# Fitting a helical minibinder to a SnoaL-like enzyme

A site built from loops, a stretch of helix and neighboring strands poses a mixed chemical problem. Proline, glycine and alanine offer small nonpolar surfaces to cover, while nearby arginine, histidine and glutamine need either water or polar partners. Here a 65-residue minibinder faced such a site on a putative SnoaL-like aldol condensation-catalyzing enzyme from Actinomycetes. All structures and binding outcomes below were predicted by a computational model, not measured.

Target sequence: MTSNPPTEKNRQLVLEAVSRFGAGDIAGFTELLGENFVSHNPRVAHDPTAQSGRQAFAEYLSGPGSAHLRDATVTAEHLLADGDLVAVHTHVATPQGDLATVDLFRIDSDLIIEHWDVVQPVPAEILHPHGMF

Starting binder sequence: SDEEAYNEAMRPPAEAIEEELAKEIKKIEDEEARERMEEALEEAEGDFDALSELANKVVAILRSQ

Co-folded model of the target and the binder:
Amino acid sequence: MTSNPPTEKNRQLVLEAVSRFGAGDIAGFTELLGENFVSHNPRVAHDPTAQSGRQAFAEYLSGPGSAHLRDATVTAEHLLADGDLVAVHTHVATPQGDLATVDLFRIDSDLIIEHWDVVQPVPAEILHPHGMF
Amino acid sequence: SDEEAYNEAMRPPAEAIEEELAKEIKKIEDEEARERMEEALEEAEGDFDALSELANKVVAILRSQ
């Protein structure tokens, strides 16, 4: 069963976003967000009377609160798309240790307008040969 | 405890935040505010959630100056 054209377009948009993020291209990444983008990441501060959601998220990605993501190698391991949602299971490899994340993105009019995430550390010891990805 | 296990698992990201926060705090122009943030950083060491909250406070201060 092939995905319909709008869903495939949403998949490609998110793959492009992950690519820009992994390259450290924060400005290019934020161009893919709608102005009133909303992130449900509890670590991203946003006062809607002071900044747009896009601006607040860009500030977070450029600030000290996201330092652990700097210099990371970002690999989208699995991607699921259905309707206006895309979920990405991502390996974030850093010199200090690795993270496994799931990021959900909502797409409207070829822009990412909403985001949720789940983050866990990749443990130093995994009790089987299969790894986390 | 569950809190201790969580903070140990999040130590690598916490350490990255600590290092960058120390640099950003030095950019605070108001001496009293800078000293308070330096104390807060010391108190938050090893605590990922506390460090994330502190990062937001420091960014807000820097934005306002």
């Amino acid at each position: 069963m092939t995905s319909n054209p709008p869903t495939e377009k949403n998949r490609q948009l998110v793959l492009e976003a992950v690519s820009r993020f992994g390259a450290g291209d924060i400005a290019g990444f934020t161009e893919l967000l709608g102005e009133n983008f909303v992130s449900h990441n509890p670590r991203v501060a946003h006062d809607p009377t002071a900044q747009s959601g896009r601006q607040a998220f860009a500030e977070y990605l450029s600030g000290p609160g996201s330092a652990h993501l700097r210099d990371a190698t970002v690999t989208a391991e699995h991607l699921l798309a259905d309707g206006d949602l895309v979920a990405v299971h991502t390996h974030v490899a850093t010199p200090q240790g690795d993270l496994a994340t799931v990021d959900l993105f909502r797409i409207d009019s070829d822009l990412i307008i909403e985001h949720w995430d789940v983050v866990q550390p990749v443990p130093a010891e995994i009790l089987h040969p299969h790894g986390m990805f | 405890s569950d809190e201790e296990a969580y903070n140990e698992a999040m130590r690598p990201p916490a350490e990255a935040i600590e290092e960058e926060l120390a640099k950003e705090i030095k950019k605070i122009e108001d001496e009293e505010a800078r000293e308070r943030m330096e104390e807060a950083l010391e108190e938050a060491e090893g605590d990922f959630d506390a460090l994330s909250e502190l990062a937001n406070k420091v960014v807000a201060i820097l934005r306002s100056q």

The binder met the target with helices 1 and 3. Each candidate was made from, and compared with, the parent sequence, meaning the best design up to that point. Mutations were carried forward only where stated.

## Helix 2, outside the contact surface

E35K reversed the charge of binder Glu35, which had no lasting contact with the target. The calculation was indifferent to it. Lysine found no partner either, which probably explains why the charge mattered so little.

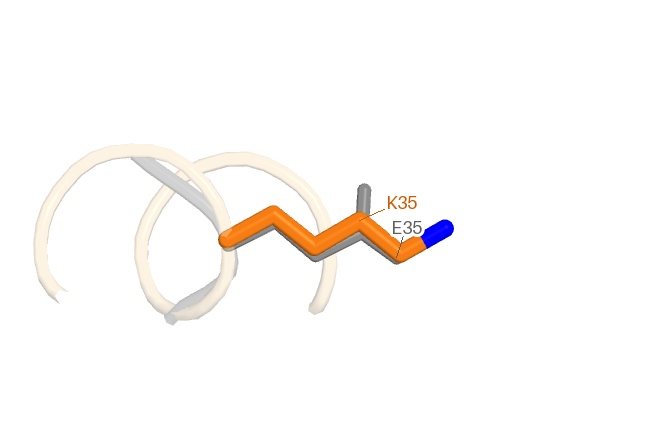
E35K is shown with the old side chain gray and the new one orange; target residues, blue in close-ups, are too distant to appear. Throughout, dashed lines are the polar contacts of just the one model drawn; only those that persist from model to model count as bonds in the text.

## Helices 1 and 3 around target Pro64 and His68

L21R/F48L changed binder Leu21, which lay against target Pro64, and binder Phe48, which rested on target Arg43 and His68. The pair was strongly disfavored by the calculation, and the binder could no longer be placed reliably. A charge at a nonpolar contact, the loss of an aromatic face, or both could have been responsible.

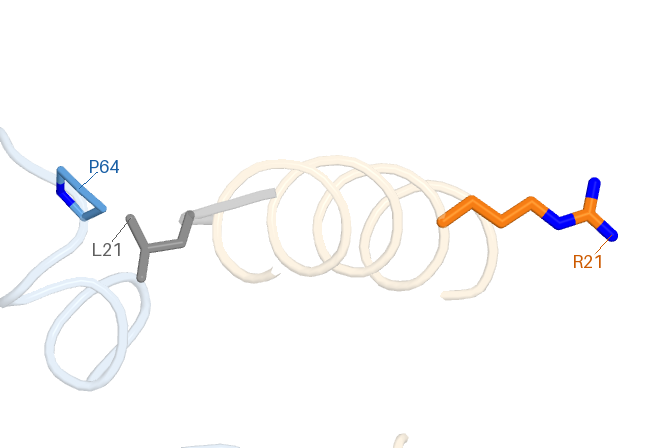
L21R is shown near target Pro64, with the candidate overlaid on the parent's pose.

E24D/F48L/N56E combined the same replacement of Phe48 with a shortening of binder Glu24, another neighbor of target Pro64. It also put a charge at binder Asn56, which hydrogen-bonded to the backbone of target Arg43 and touched Ala45. The combination was predicted to be severely damaging. No dependable complex emerged, and although F48L was common to this candidate and the previous one, neither isolated it.

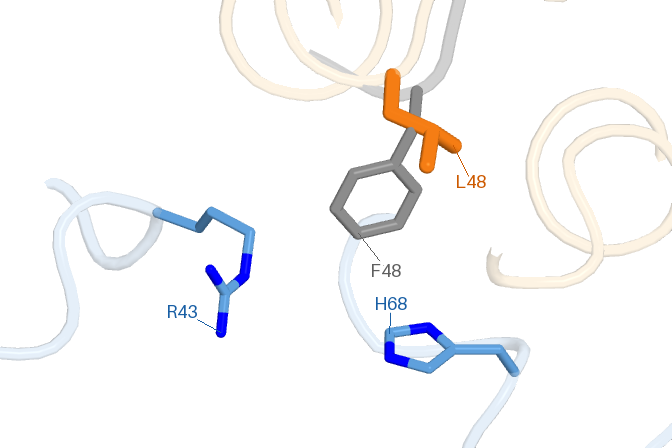
F48L is shown by target Arg43 and His68, with the candidate overlaid on the parent's pose.

In helix 1, A16E/E20N altered binder Ala16, which touched target Ala67 and His68, and binder Glu20, which touched target Pro64 and Ala67. The calculation heavily disfavored this candidate and gave no trustworthy binding geometry. Glutamate may have been too large or too charged for the alanine's space, though E20N could also have contributed.

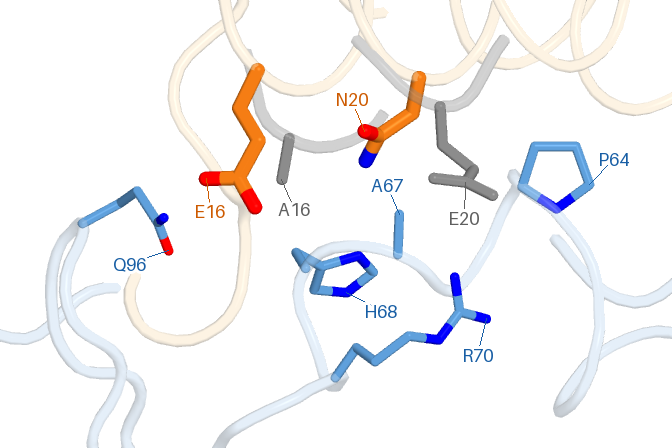
A16E/E20N is overlaid on the parent's pose near target Pro64, Ala67, His68, Arg70 and Gln96.

I17V trimmed one carbon from binder Ile17, which sat against target Gly65. This was predicted to be tolerated, with no clear gain. Valine still reached Gly65, suggesting that either branched nonpolar side chain could cover this spot.

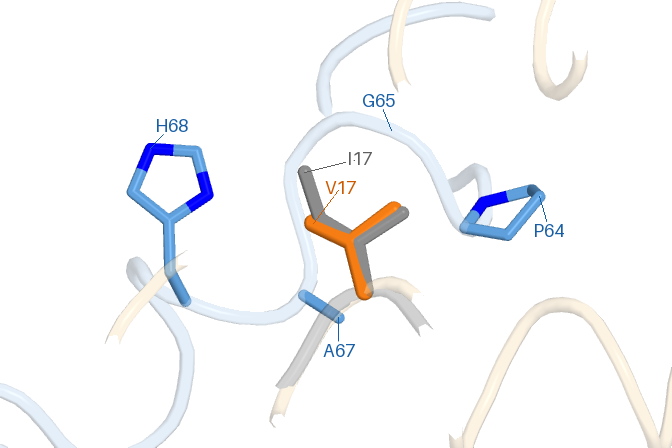
I17V is shown with target Pro64, Gly65, Ala67 and His68.

E20F put an aromatic ring where binder Glu20 had lain along target Pro64 and Ala67. The predicted damage was large. Phenylalanine kept both contacts and added target Gly63, so the contacts did not explain the result. Possibly the position suited a flexible chain whose polar tip could stay in water.

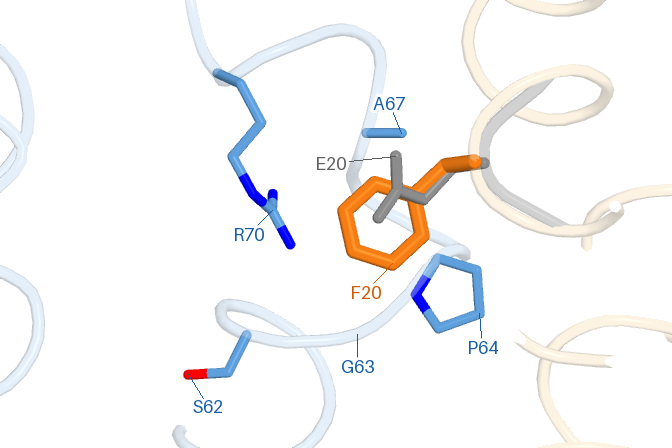
E20F is shown with target Ser62, Gly63, Pro64, Ala67 and Arg70.

## From the target's strands to the Arg43 loop

P13Q replaced binder Pro13, a helix 1 residue touching target His68. The calculation favored it, and it entered the parent sequence. Glutamine kept His68 and reached Leu99 on a target strand, while binder Ala16 and Arg63 gained contacts with target Gln96 and Gln51, respectively. Longer reach probably helped, as might restoring the backbone NH that proline lacks.

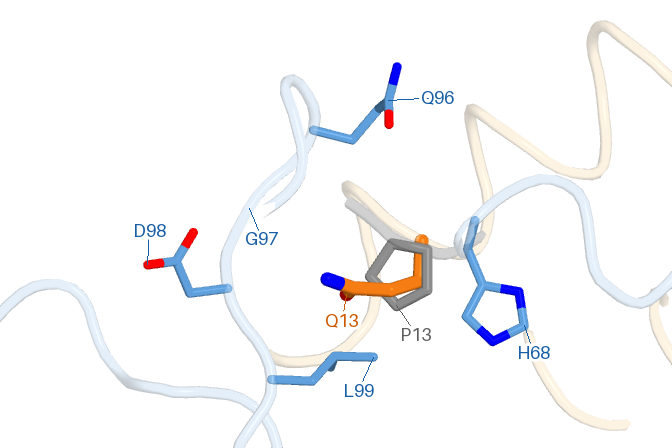
P13Q is shown with target His68, Gln96, Gly97, Asp98 and Leu99.

On helix 3, A55V enlarged binder Ala55, whose methyl group met target Pro64. The mutation was predicted to be highly damaging. Valine added a contact with target Gly65, but binder Ile17 lost that glycine, Leu21 lost target Pro64, and Asn56 lost its hydrogen bond to target Arg43. The extra bulk seemed to act as a wedge, holding other residues off the surface.

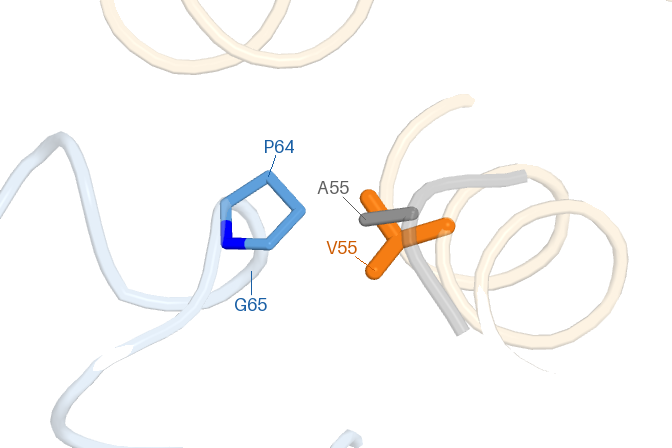
A55V is shown with target Pro64 and Gly65.

Q13W/I17V/S52A changed binder Gln13, beside target His68 and Leu99; Ile17, beside target Gly65; and Ser52, beside target Arg43. Predicted to be advantageous, this candidate became the parent sequence. Trp13 spread across target His68, Thr94, Gln96, Gly97, Asp98, Leu99 and Pro121, and hydrogen-bonded to Thr94. Val17 touched target Gly65 and His68, and Ala52 stayed against Arg43, although binder Ala16 lost target His68 and binder Arg63 lost target Gln51. Tryptophan's broad ring, which carries its own hydrogen-bond donor, offered a plausible explanation, but the gain could be credited only to the three mutations together.

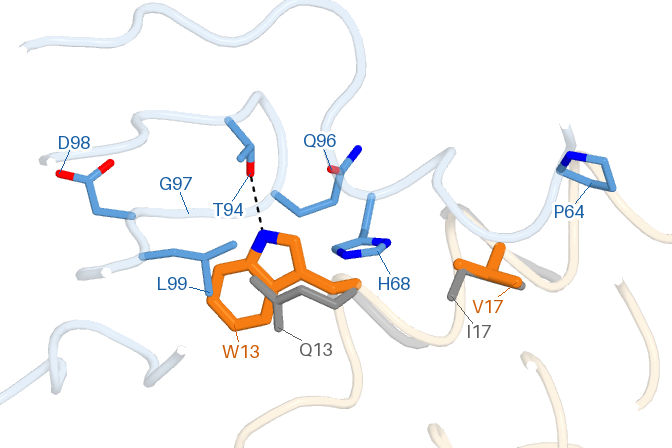
Q13W/I17V is shown with target Pro64, His68, Thr94 and Gln96 through Leu99.

M10Q/F48I exchanged binder Met10, which touched target Pro121, and removed the Phe48 ring from target Arg43 and His68. The calculation disfavored this by a wide margin. Gln10 hydrogen-bonded to Arg43 instead of covering Pro121, and Ile48 kept only Arg43, though binder Ala16 regained His68. The new polar bond apparently could not repay the lost nonpolar coverage.

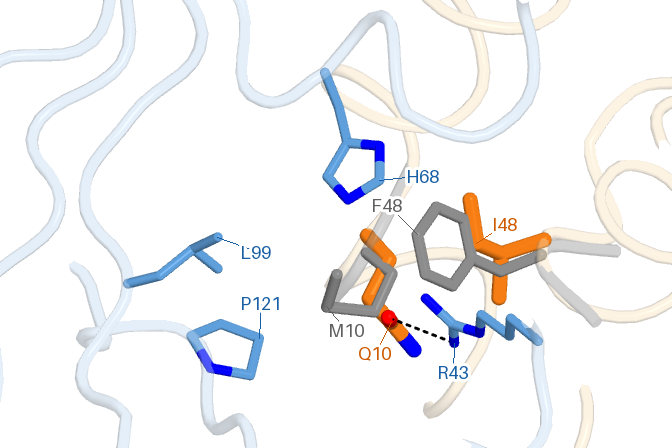
M10Q/F48I is shown with target Arg43, His68, Leu99 and Pro121.

## The binder's periphery

E3K/E45K reversed the charges of binder Glu3 in helix 1 and Glu45 in a binder loop, neither of which consistently touched the target. The pair was favored by the calculation and joined the parent sequence. The lysines made no persistent contacts either, but the backbone of binder Phe48 gained a hydrogen bond to target Arg43. Both proteins were acidic overall, so weaker long-range repulsion was one possible cause, and a small adjustment of the binder loop was another.

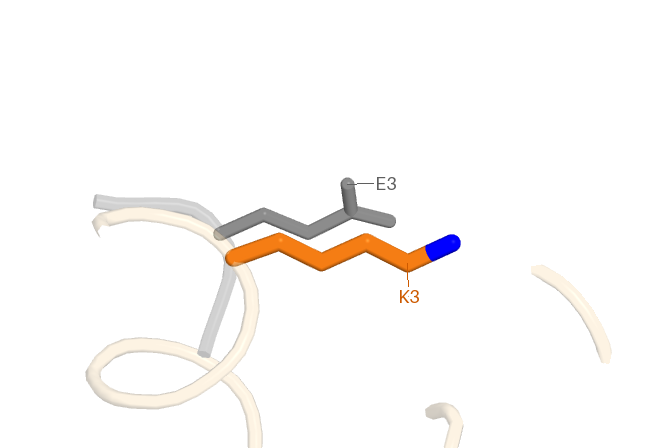
E3K is shown with no target residue near enough to draw.

## Across the two contact helices

A55E introduced a long, charged side chain where binder Ala55 met target Pro64. It was strongly disfavored by the calculation. Glutamate also reached target Gly65, but binder Asn56 lost its hydrogen bond and binder Val59 parted from target Glu59. As with valine, crowding was the likely cause.

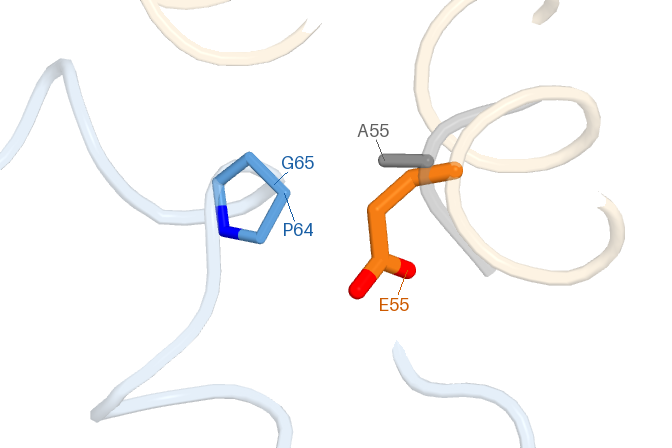
A55E is shown with target Pro64 and Gly65.

W13Y/N56W replaced binder Trp13, spread between target His68 and the strands, and binder Asn56, which engaged target Arg43 and Ala45. The pair was predicted to be tolerated, and the parent sequence stood. Tyr13 touched target His68, Gln96, Gly97 and Leu99 and hydrogen-bonded to the Asp98 backbone, while Trp56 kept only Ala45. Contact with His68 also shifted from binder Val17 to Ala16. Another polar aromatic thus seemed workable at position 13, and the Asn56 bond dispensable in this setting, although opposing effects could have canceled.

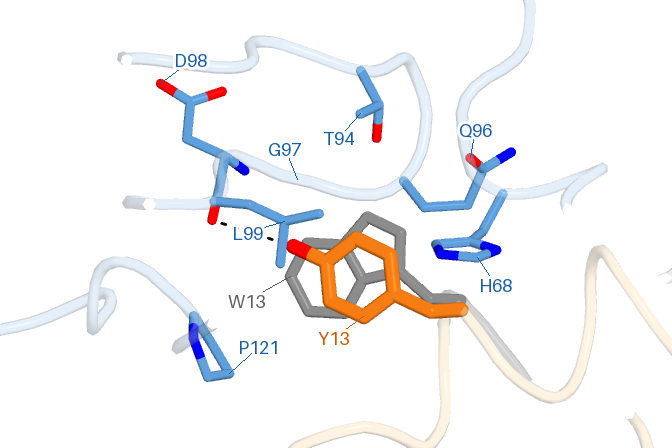
W13Y is shown with target His68, Thr94, Gln96 through Leu99, and Pro121.

V17T/E24Q/F48K altered binder Val17, then touching target His68; Glu24, touching target Pro64; and Phe48, against target Arg43 and His68. The calculation predicted severe damage. Thr17 hydrogen-bonded to the Pro64 backbone, Gln24 stayed on Pro64, and binder Tyr6 and Trp13 gained hydrogen bonds to target Arg43 and Gly97, respectively. However, positions 17 and 48 both let go of His68, and Lys48 lay against the like-charged Arg43. Those costs may have outweighed the new bonds, which often merely replace bonds to water.

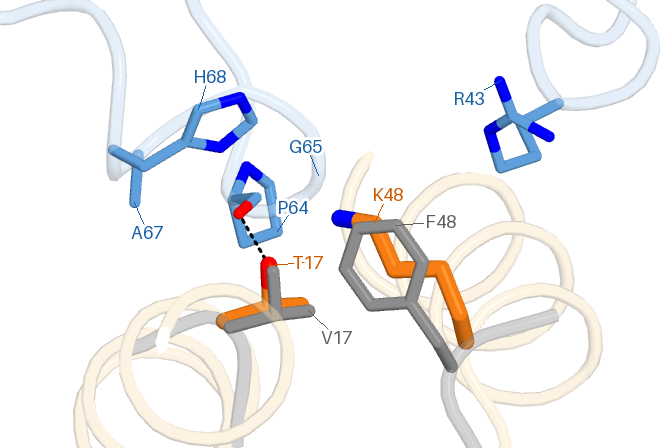
V17T/F48K is shown with target Arg43, Pro64, Gly65, Ala67 and His68.

## The flanks of target Arg43 and Pro64

Y6N removed the ring of binder Tyr6, which only grazed target Arg43. The calculation disfavored the change. Asn6 had no regular target partner, and the backbone bond from binder Phe48 to Arg43 disappeared. The tyrosine may have helped to position that arginine.

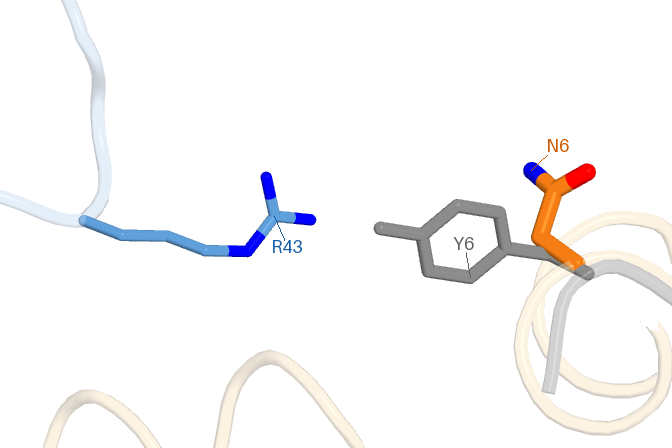
Y6N is shown with target Arg43.

E20D kept the charge of binder Glu20 but shortened the chain lying along target Pro64 and Ala67. This was predicted to be damaging. Aspartate retained both contacts and formed a salt bridge with target Arg70, and binder Ala16 regained target His68, but the Phe48 backbone bond was lost. Taken with E20F, the result suggested that glutamate's length and polarity both mattered.

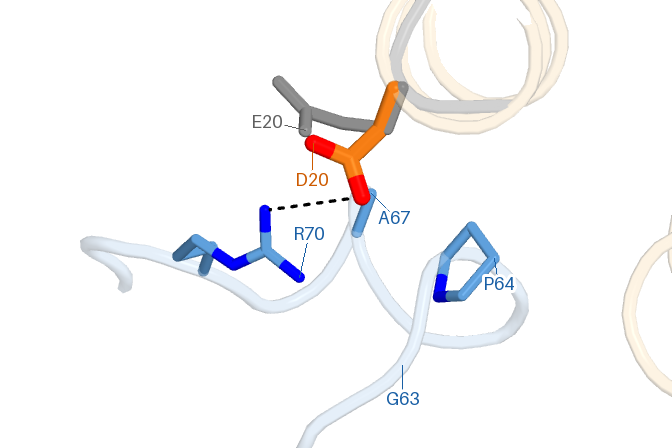
E20D is shown with target Gly63, Pro64, Ala67 and Arg70.

D49G/A55E removed the side chain of binder Asp49, a salt-bridge partner of target Arg43, and enlarged Ala55 against target Pro64. The calculation weighed heavily against it. Gly49 made no stable contact, and although binder Met10 gained target Leu99, the losses at binder Asn56 and Val59 recurred. Because A55E alone had been strongly disfavored, the cost of removing the salt bridge remained unknown.

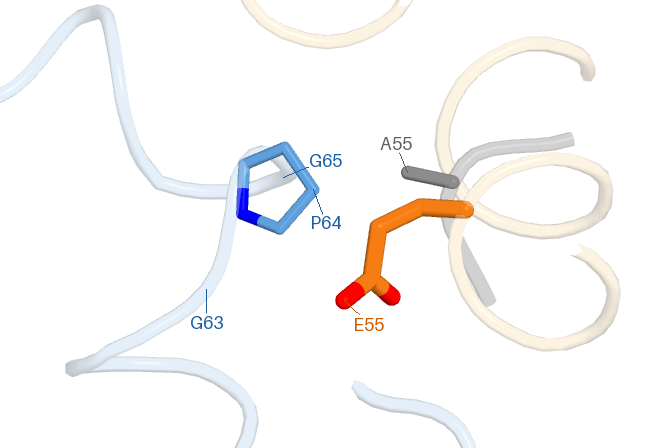
A55E is shown with target Gly63, Pro64 and Gly65.

V59T swapped a methyl for a hydroxyl on binder Val59, which touched target Glu59 and Pro64. The mutation was disfavored by the calculation. Threonine kept Glu59 but lost Pro64, and the Phe48 backbone bond again vanished. Since the two side chains have similar shapes, the proline ring probably preferred the nonpolar one.

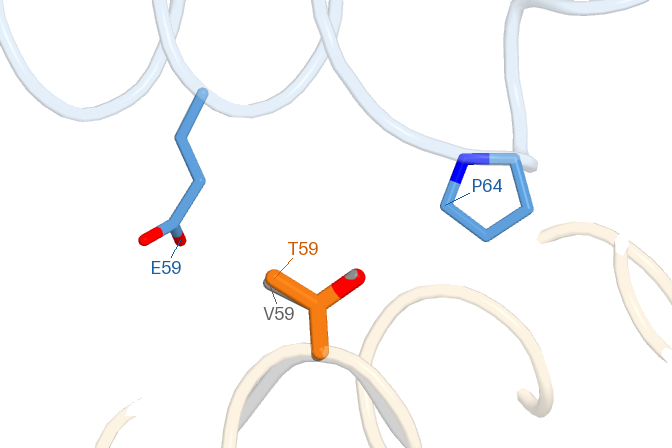
V59T is shown with target Glu59 and Pro64.

## The whole interface

The best design overall was the parent sequence that emerged from E3K/E45K: SDKEAYNEAMRPWAEAVEEELAKEIKKIEDEEARERMEEALEEAKGDFDALAELANKVVAILRSQ

It differed from the start by E3K/P13W/I17V/E45K/S52A. The calculation favored it far above the starting binder and modelled its interface with confidence.

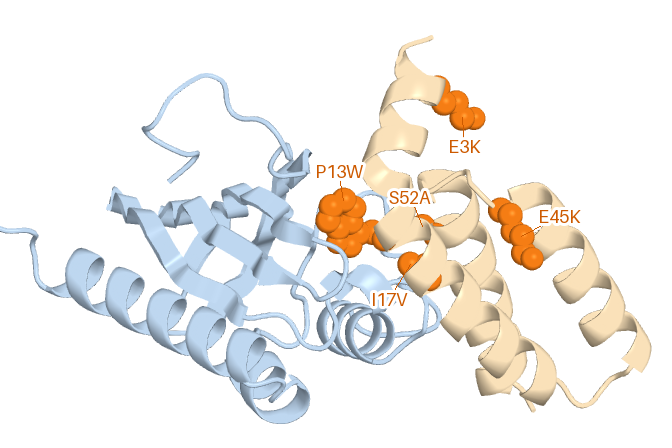
The final complex is shown with the target pale blue, the binder pale orange and side chains that differ from the start as orange spheres.

The predictions favored a binder with a large aromatic residue capable of hydrogen bonding at position 13, spanning target His68 and the strands. Tryptophan filled that role, and tyrosine was tolerated alongside N56W. They also favored keeping binder Phe48 against target Arg43 and His68, although its replacements were only tried with other mutations. Binder Tyr6, Asp49, Ala52 and Asn56 surrounded the same arginine, while Met10 covered target Pro121 and Arg63 paired with target Glu59.

Around target Pro64 and His68, the preferred binder residues were a small alanine at 55, nonpolar valine at 59, valine or isoleucine at 17 and glutamate at 20, with Leu21 and Glu24 retained. Outside the contact surface, lysines were favored at 3 and 45 together, whereas one at 35 made no clear difference. The predictions argued against bulk at 55, a hydroxyl at 59, a shorter or aromatic residue at 20, loss of the rings at 6 and 48, and trading nonpolar coverage for extra hydrogen bonds.